Engineer: The target is a bacterial histidine phosphatase family protein.

Target sequence: MKNIYFLRHAKSSWDDFALKDFDRPLSTRGIQDADLMGNYFRSKKIKLDLVFSSPSKRTSETLEHFFQLEMPNIEFEASLYHASLDEILSVIFGIPEDSKNVMVVGHNPSMHQITEYLSNKFINKYPTCCLAALTVDQDWSELSNGSADLVFIKKPSELR

Starting minibinder: LAELYAEVMRSVVRQVQRADSDRADDVLARFYRAQDEFFEENPGFDPNNADQLADLFAVFIELFRELGGVYRPVYEYLVEKREEALRHR

Structure prediction before any mutation:
Amino acid sequence: MKNIYFLRHAKSSWDDFALKDFDRPLSTRGIQDADLMGNYFRSKKIKLDLVFSSPSKRTSETLEHFFQLEMPNIEFEASLYHASLDEILSVIFGIPEDSKNVMVVGHNPSMHQITEYLSNKFINKYPTCCLAALTVDQDWSELSNGSADLVFIKKPSELR
Amino acid sequence: LAELYAEVMRSVVRQVQRADSDRADDVLARFYRAQDEFFEENPGFDPNNADQLADLFAVFIELFRELGGVYRPVYEYLVEKREEALRHR
């Protein structure tokens, strides 16, 4: 049985208008939420085999605060920076089949879209730092609409 | 004019956050990406140049025109500020 996790980056800081979007860091609230969600995830005692992440500043900082001293193997993928649904699917189709627990870290709207697409479930809101967990009973290369089961969605507001 | 640019950027952020706090991060990411694309196409951008500043504001105007709805006040604000920039030519 395989598990895939979708993590939307934590809340951005908009204080510095001169920064490029790629270089935009987390807000103080974003750092706090990443810490909260990381603690929640650690309580599940799941060992990730691989993480794919957008290389932007805010996704990188989300990972840093989420995982803290327990950093998994992270592959930064340029295509995940404001990826389309199809670009996320292409990353998923390339996951090694012997990887069982995988996380993808990126941006909305596509984090919201991929979670709905794979689970065939309506999800009203997908706020910053939202974590979705899905189970997969097939090869990564065979995933399609409704092919995964939504196990949970957890939002920072539920833990504050 | 650089002061006008700074004023507009701060005001757009505040207005977007007030309009819909749940969507604010997504809308602001689009706003800043539009600016990034403009700077890539206009590498000599000078916020003290009235025509260049007005051109940047035109990009923002189009974004918020497309978004519509609760963002109509941001669109109208940007139209006014573009006119203000042009008055400084």
């Amino acid at each position: 049985m395989k598990n895939i996790y979708f993590l939307r980056h934590a809340k951005s800081s908009w204080d510095d208008f001169a920064l490029k979007d790629f270089d935009r860091p987390l807000s103080t609230r974003g750092i706090q939420d990443a810490d909260l969600m990381g603690n929640y995830f650690r309580s599940k005692k799941i060992k990730l085999d691989l993480v794919f992440s957008s290389p932007s500043k805010r996704t990188s900082e989300t990972l840093e605060h989420f995982f803290q001293l327990e950093m998994p193997n992270i592959e930064f993928e340029a295509s995940l920076y404001h990826a389309s649904l199809d670009e996320i699917l292409s990353v998923i189709f390339g996951i090694p089949e012997d990887s069982k627990n995988v996380m993808v870290v990126g941006h909305n709207p596509s984090m919201h879209q991929i979670t709905e697409y794979l689970s065939n479930k309506f999800i009203n809101k997908y706020p910053t730092c939202c974590l979705a967990a899905l189970t997969v009973d097939q090869d990564w290369s065979e995933l399609s609409n409704g092919s995964a089961d939504l196990v949970f969605i957890k939002k920072p507001s539920e833990l504050r | 004019l650089a002061e006008l640019y700074a004023e507009v950027m701060r005001s757009v952020v505040r207005q977007v956050q007030r309009a819909d706090s749940d969507r604010a991060d997504d809308v602001l990411a689009r706003f800043y990406r539009a600016q990034d694309e403009f700077f890539e196409e206009n590498p000599g951008f000078d916020p003290n140049n009235a025509d260049q500043l007005a051109d940047l504001f035109a990009v923002f105007i189009e974004l918020f025109r497309e978004l519509g709805g609760v963002y109509r006040p941001v669109y109208e604000y940007l139209v006014e500020k573009r006119e203000e920039a042009l008055r400084h030519r």

Analyst: All structures and outcomes here are computed predictions, unconfirmed by experiment.

Engineer: Take binder replacements Y to M at position 5, M to V at 9 and D to F at 25. Y5 and M9 rest against target F17; D25 pairs with target K11 and hydrogen-bonds to S12 and W14. Does the modelled complex tighten or loosen?

Analyst: It loosens greatly, with no reliable placement. Losing the aspartate's polar bonds may contribute, though the replacements aren't separated. The starting design remains the baseline.

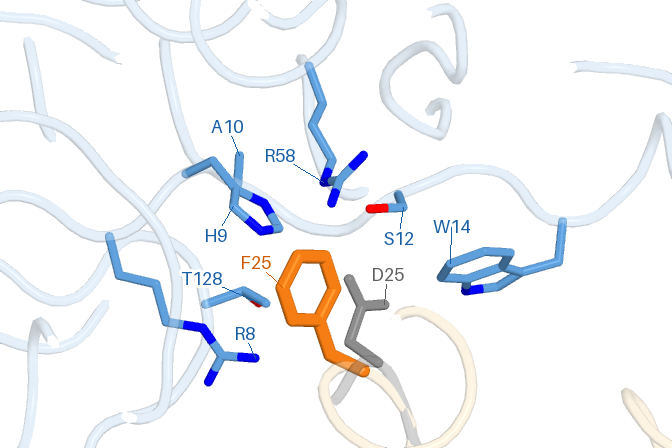
D to F at 25, overlaid on the earlier pose, with the old side chain gray, the new orange, and target residues including S12 and W14 blue. The close-ups each come from a single predicted structure, whose polar contacts are dashed; the text counts only contacts that most of the models share.

Engineer: Would you expect A to E at position 29 and Y to F at 32 to help? On the second helix, A29 grazes target W14, D21, R58 and H82, while Y32 meets target W14, F17 and R24.

Analyst: Yes, they should help, and both enter the baseline. E29 forms a salt bridge with target R8 and hydrogen-bonds to H9, while F32 keeps the tyrosine's partners. An acid plausibly suits this basic patch, although either replacement could be responsible.

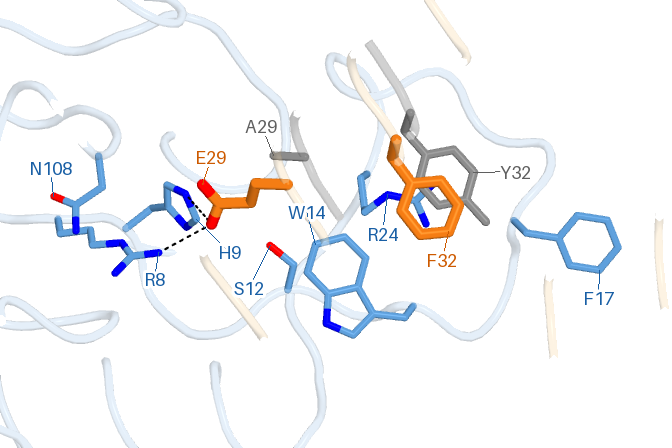
A to E at 29 and Y to F at 32, with target R8, H9, W14 and F17.

Engineer: Binder D25 now pairs with target K11 and touches T128. Is the effect of D to E at position 25 positive, negative or null?

Analyst: Positive for predicted affinity, so it is kept. E25 hydrogen-bonds to target S12's side chain and backbone and lies against H9, W14 and T128. The extra carbon probably supplies the reach. Meanwhile, binder E29 switches from target R8 to R58.

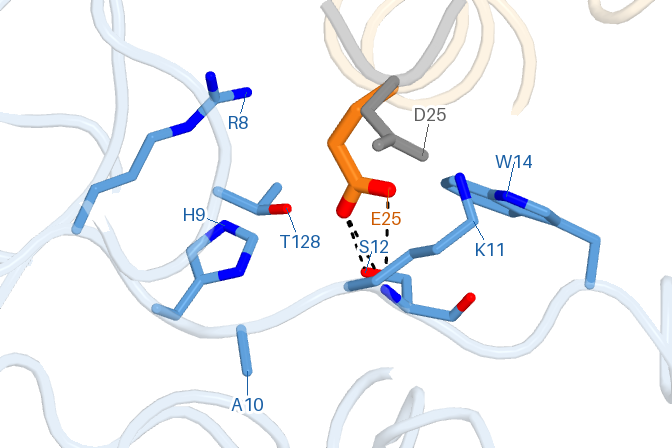
D to E at 25, with target H9, S12, W14 and T128.

Engineer: In what direction, if any, would R to K at position 18 and H to N at 88 move binding? Neither original residue consistently touches the target.

Analyst: Predicted binding stays about level, and the baseline stands. The new residues also lack lasting contacts, which likely explains it.

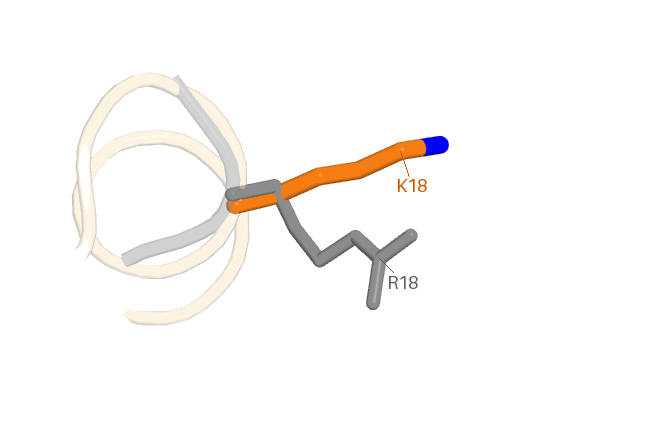
R to K at 18, with no target residue nearby.

Engineer: How would Q to F at position 17, D to W at 22 and E to W at 25 change the interaction? Q17 brushes target W14, loop residue D22 pairs with target K125, and E25 bonds to target S12.

Analyst: They are predicted to weaken it greatly, leaving no dependable pose. Bulky rings probably cannot substitute for the two acids.

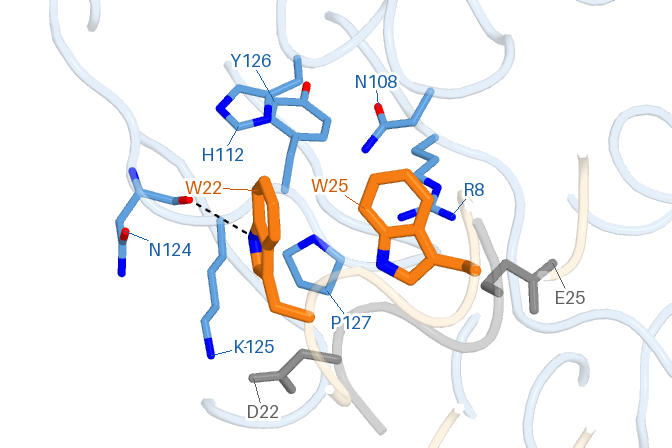
D to W at 22 and E to W at 25, with target R8, N108 and K125.

Engineer: Is binding diminished with E to N at position 25 and F to Y at 32? E25 holds target S12; F32 contacts target W14, F17 and R24.

Analyst: Yes, sharply in the prediction, and placement is uncertain. The starting design accommodates Y32, so I suspect the shorter, uncharged asparagine.

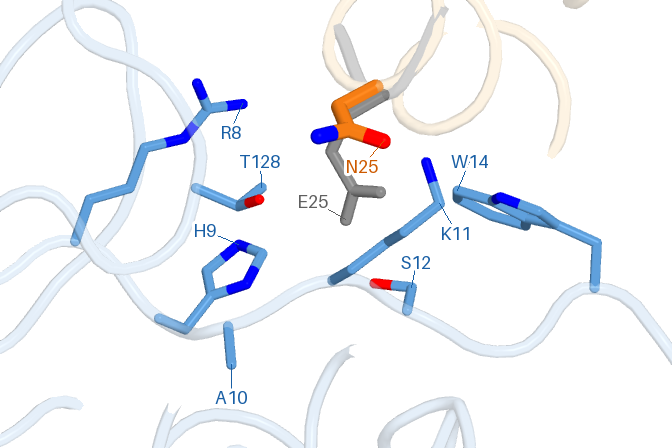
E to N at 25, overlaid on the earlier pose, with target S12 and W14.

Engineer: Consider D to Y at position 26, F to M at 31 and H to N at 88. Only D26 has a steady partner, target R8. Does the modelled complex tighten or loosen?

Analyst: It tightens, and all three join the baseline. Y26 trades the salt bridge for contact with target P109, while M31 and N88 make no lasting contact. Binder R10 replaces Y5 and A6 against target F17. Nonpolar packing at 26 may help, but its contribution isn't isolated.

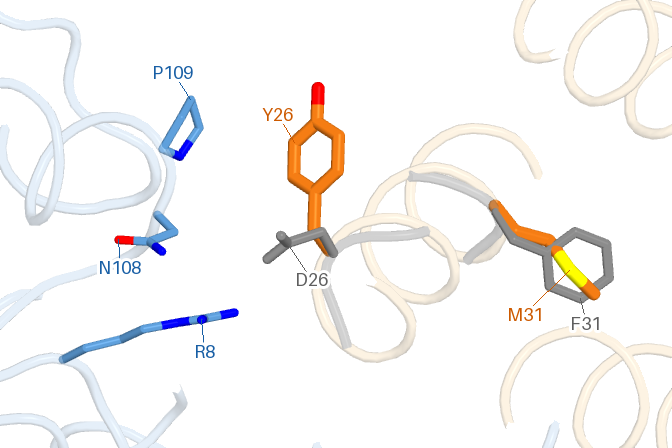
D to Y at 26 and F to M at 31, with target R8, N108 and P109.

Engineer: Would E to A at position 25 alone help engagement? The glutamate touches target H9 and T128 and bonds to S12.

Analyst: No, it is expected to hinder engagement severely. A25 only skims target R8, W14 and T128, apparently lacking both the reach and the hydrogen-bonding group.

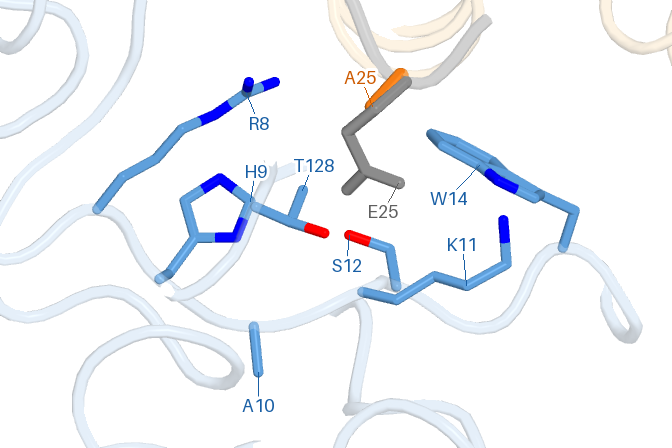
E to A at 25, with target H9, S12 and T128.

Engineer: What is the effect of M to R at position 9 with E to G at 25? M9 leans on target F17, and E25 bonds to target S12.

Analyst: Strongly negative for computed affinity, with no trustworthy pose. Glycine removes the bonding side chain and may destabilize the helix; the arginine's share is unknown.

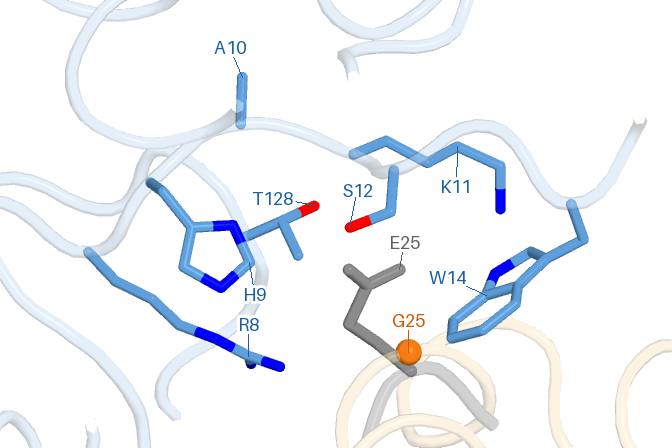
E to G at 25, with target S12 and W14.

Engineer: Which way would Y to L at position 26 and F to A at 32 move binding? Y26 touches target P109, and F32 touches target W14, F17 and R24.

Analyst: Upward in the prediction, making this variant the baseline. L26 meets target N108, and A32 meets target W14 and D21. Binder M31 and Q35 settle against target F17, and E25 gains a hydrogen bond to target W14. Alanine may let the helix sit closer, though leucine could also contribute.

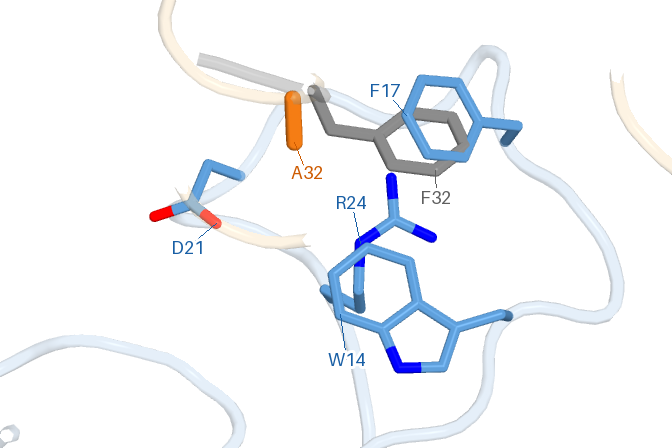
F to A at 32, with target W14, F17, D21 and R24.

Engineer: How would E to M at position 25 and R to A at 33 change the interaction? E25 bonds to target S12 and W14; R33 lies against target D21 and H82.

Analyst: They would greatly weaken the modelled interaction. The binder sits differently, with M25 on target Y81 and H82 and A33 disengaged. Losing the glutamate's bonds may release the original pose.

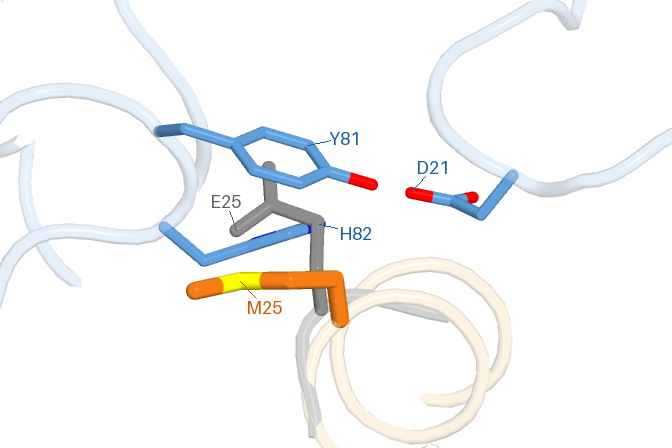
E to M at 25, with the old binder overlaid on the new pose near target Y81 and H82.

Engineer: Binder D36 touches target K20 and hydrogen-bonds to the backbone of D21. Is binding diminished by D to P at position 36?

Analyst: Yes, predicted binding falls steeply, and no pose is convincing. Proline cannot make that side-chain bond and probably distorts the helix.

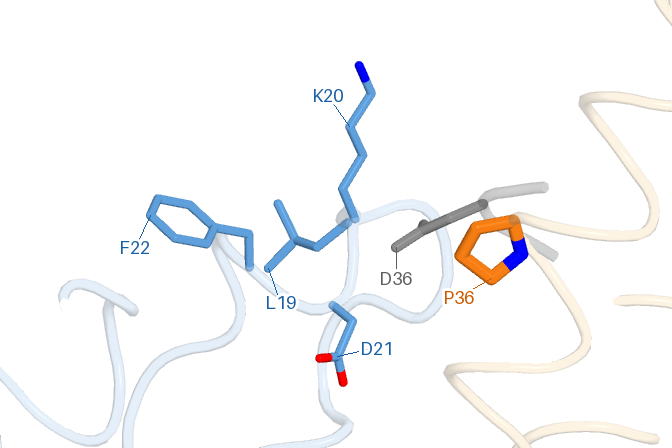
D to P at 36, with target K20 and D21.

Engineer: Do E to W at position 25 and E to T at 29 tighten or loosen the complex? E25 bonds to target S12 and W14, and E29 to target H9 and R58.

Analyst: The modelled complex loosens greatly. The pose shifts, with W25 against target N108 and P109 and T29 scarcely reaching target W14 and H82. Losing both acids' bonds is the likely cause.

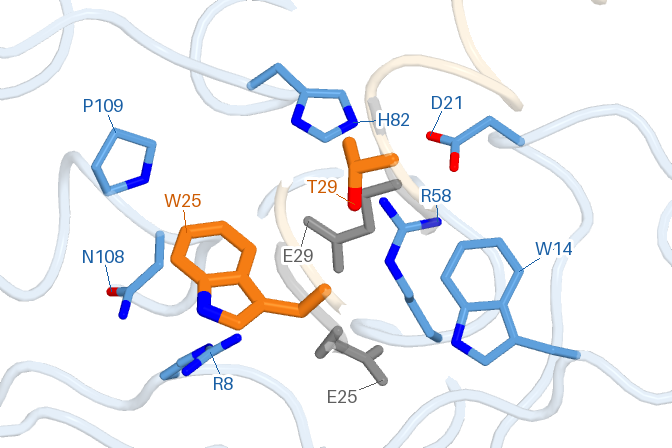
E to W at 25 and E to T at 29, with target R58, N108 and P109.

Engineer: Would you expect D to S at position 22 and E to A at 25 to help? These acids engage target K125 and S12, respectively.

Analyst: No, predicted engagement suffers badly. S22 hardly reaches target K125, and A25 only brushes target R8 and W14. Alanine at 25 is damaging alone, so serine's cost is unclear.

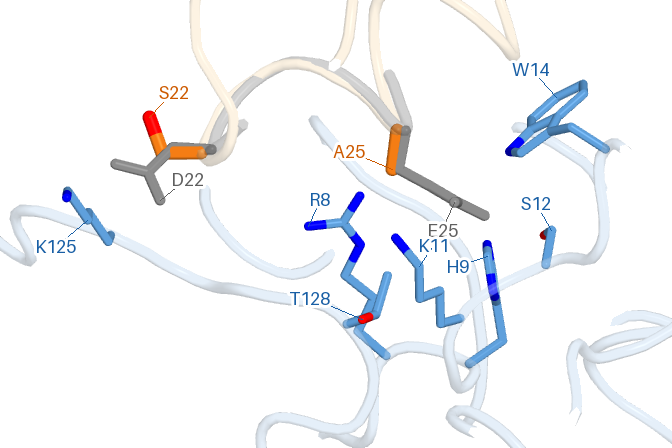
D to S at 22 and E to A at 25, with target S12 and K125.

Engineer: What is the effect of D to E at position 22, E to K at 25 and L to Y at 28? Their current target partners include K125, S12 and W14, respectively.

Analyst: Strongly negative for predicted affinity. In a different pose, E22 is unpaired, K25 pairs with target E87, and Y28 meets target P109. Reversing the charge at 25 may drive it from its basic surroundings.

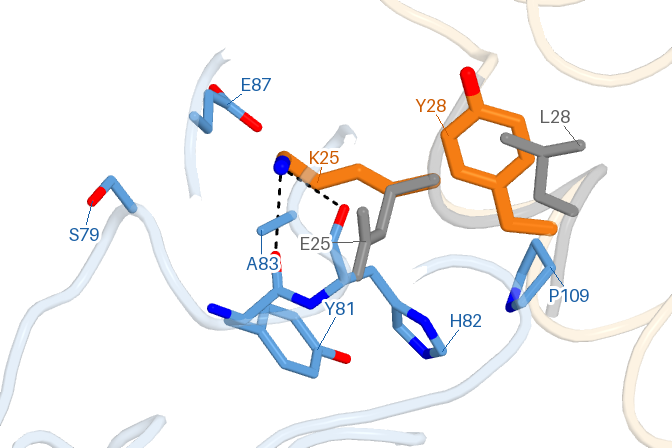
E to K at 25 and L to Y at 28, with the old binder overlaid on the new pose near target E87 and P109.

Engineer: Which way would D to H at position 22 and F to L at 60 move binding? D22 pairs with target K125; F60, on the third helix, grazes target F17.

Analyst: Downward, as computed. H22 touches target K125 without a salt bridge, L60 has no steady partner, and binder M31 and Q35 stop packing against target F17. Either loss could matter.

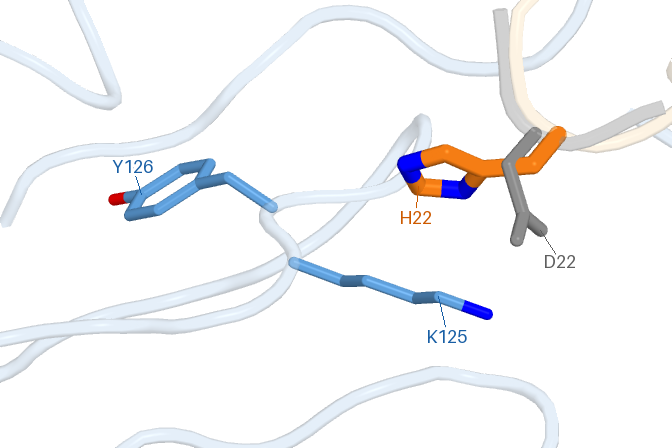
D to H at 22, with target K125 and Y126.

Engineer: How would D to L at position 22 and A to L at 32 change the interaction? D22 pairs with target K125, and A32 touches target W14 and D21.

Analyst: They would greatly weaken predicted binding. L22 touches target K125 without charge pairing, L32 keeps only target W14, and binder M31 and Q35 lose their packing against target F17. Earlier baselines accommodate rings at 32, so bulk alone is an incomplete explanation.

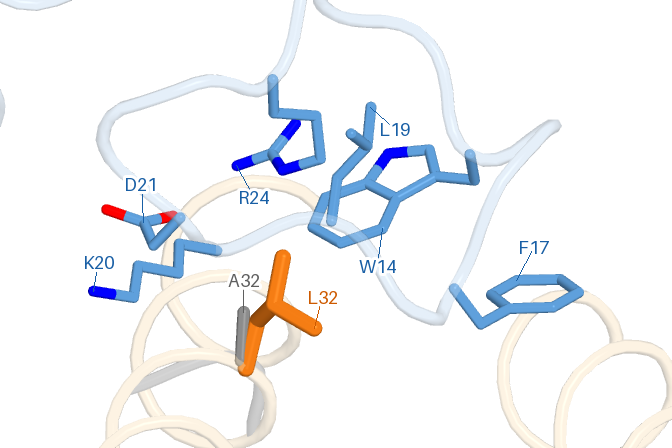
A to L at 32, with target W14, F17 and D21.

Engineer: Is binding diminished with D to E at position 22 and M to Y at 31? D22 pairs with target K125, and M31 rests on target F17.

Analyst: Yes, predicted binding is diminished. E22 keeps the salt bridge, but Y31 leaves target F17, and E25 loses its bond to target W14. The helix may fit less snugly, through either replacement.

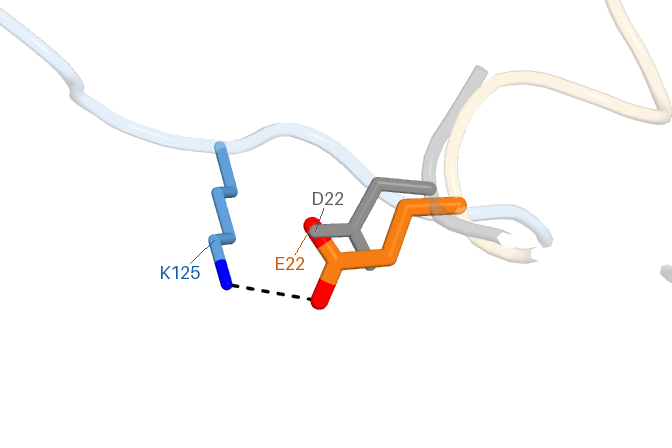
D to E at 22, with target K125.

Engineer: Which design comes out best overall?

Analyst: The baseline carrying E25, L26, E29, M31, A32 and N88, predicted to bind far better than the start: LAELYAEVMRSVVRQVQRADSDRAELVLERMARAQDEFFEENPGFDPNNADQLADLFAVFIELFRELGGVYRPVYEYLVEKREEALRNR

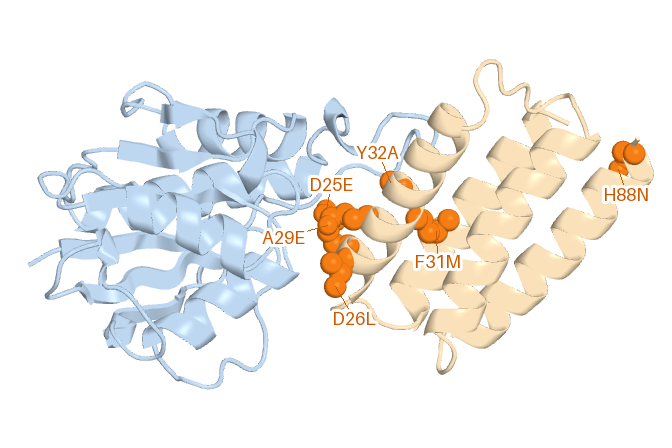
The final complex, with the target pale blue, the binder pale orange and side chains differing from the start as orange spheres.

Engineer: What does this target want from a binder?

Analyst: The predictions favor an interface carried mainly by the second helix. The clearest preference is glutamate at 25, bonding to target S12 and W14. Aspartate does less well, and every variant with a nonacidic residue there fares far worse. Binder E29 and D22 add salt bridges to target R58 and K125, while D36 bonds to target D21's backbone.

Around these acids, the predictions favor nonpolar contacts: binder V13, L28 and a small A32 against target W14, M9 and M31 against target F17, and L26 beside target N108. Those choices are less certain, since none is changed alone. The predictions argue against removing the acids, reversing the charge at 25 or putting proline at 36.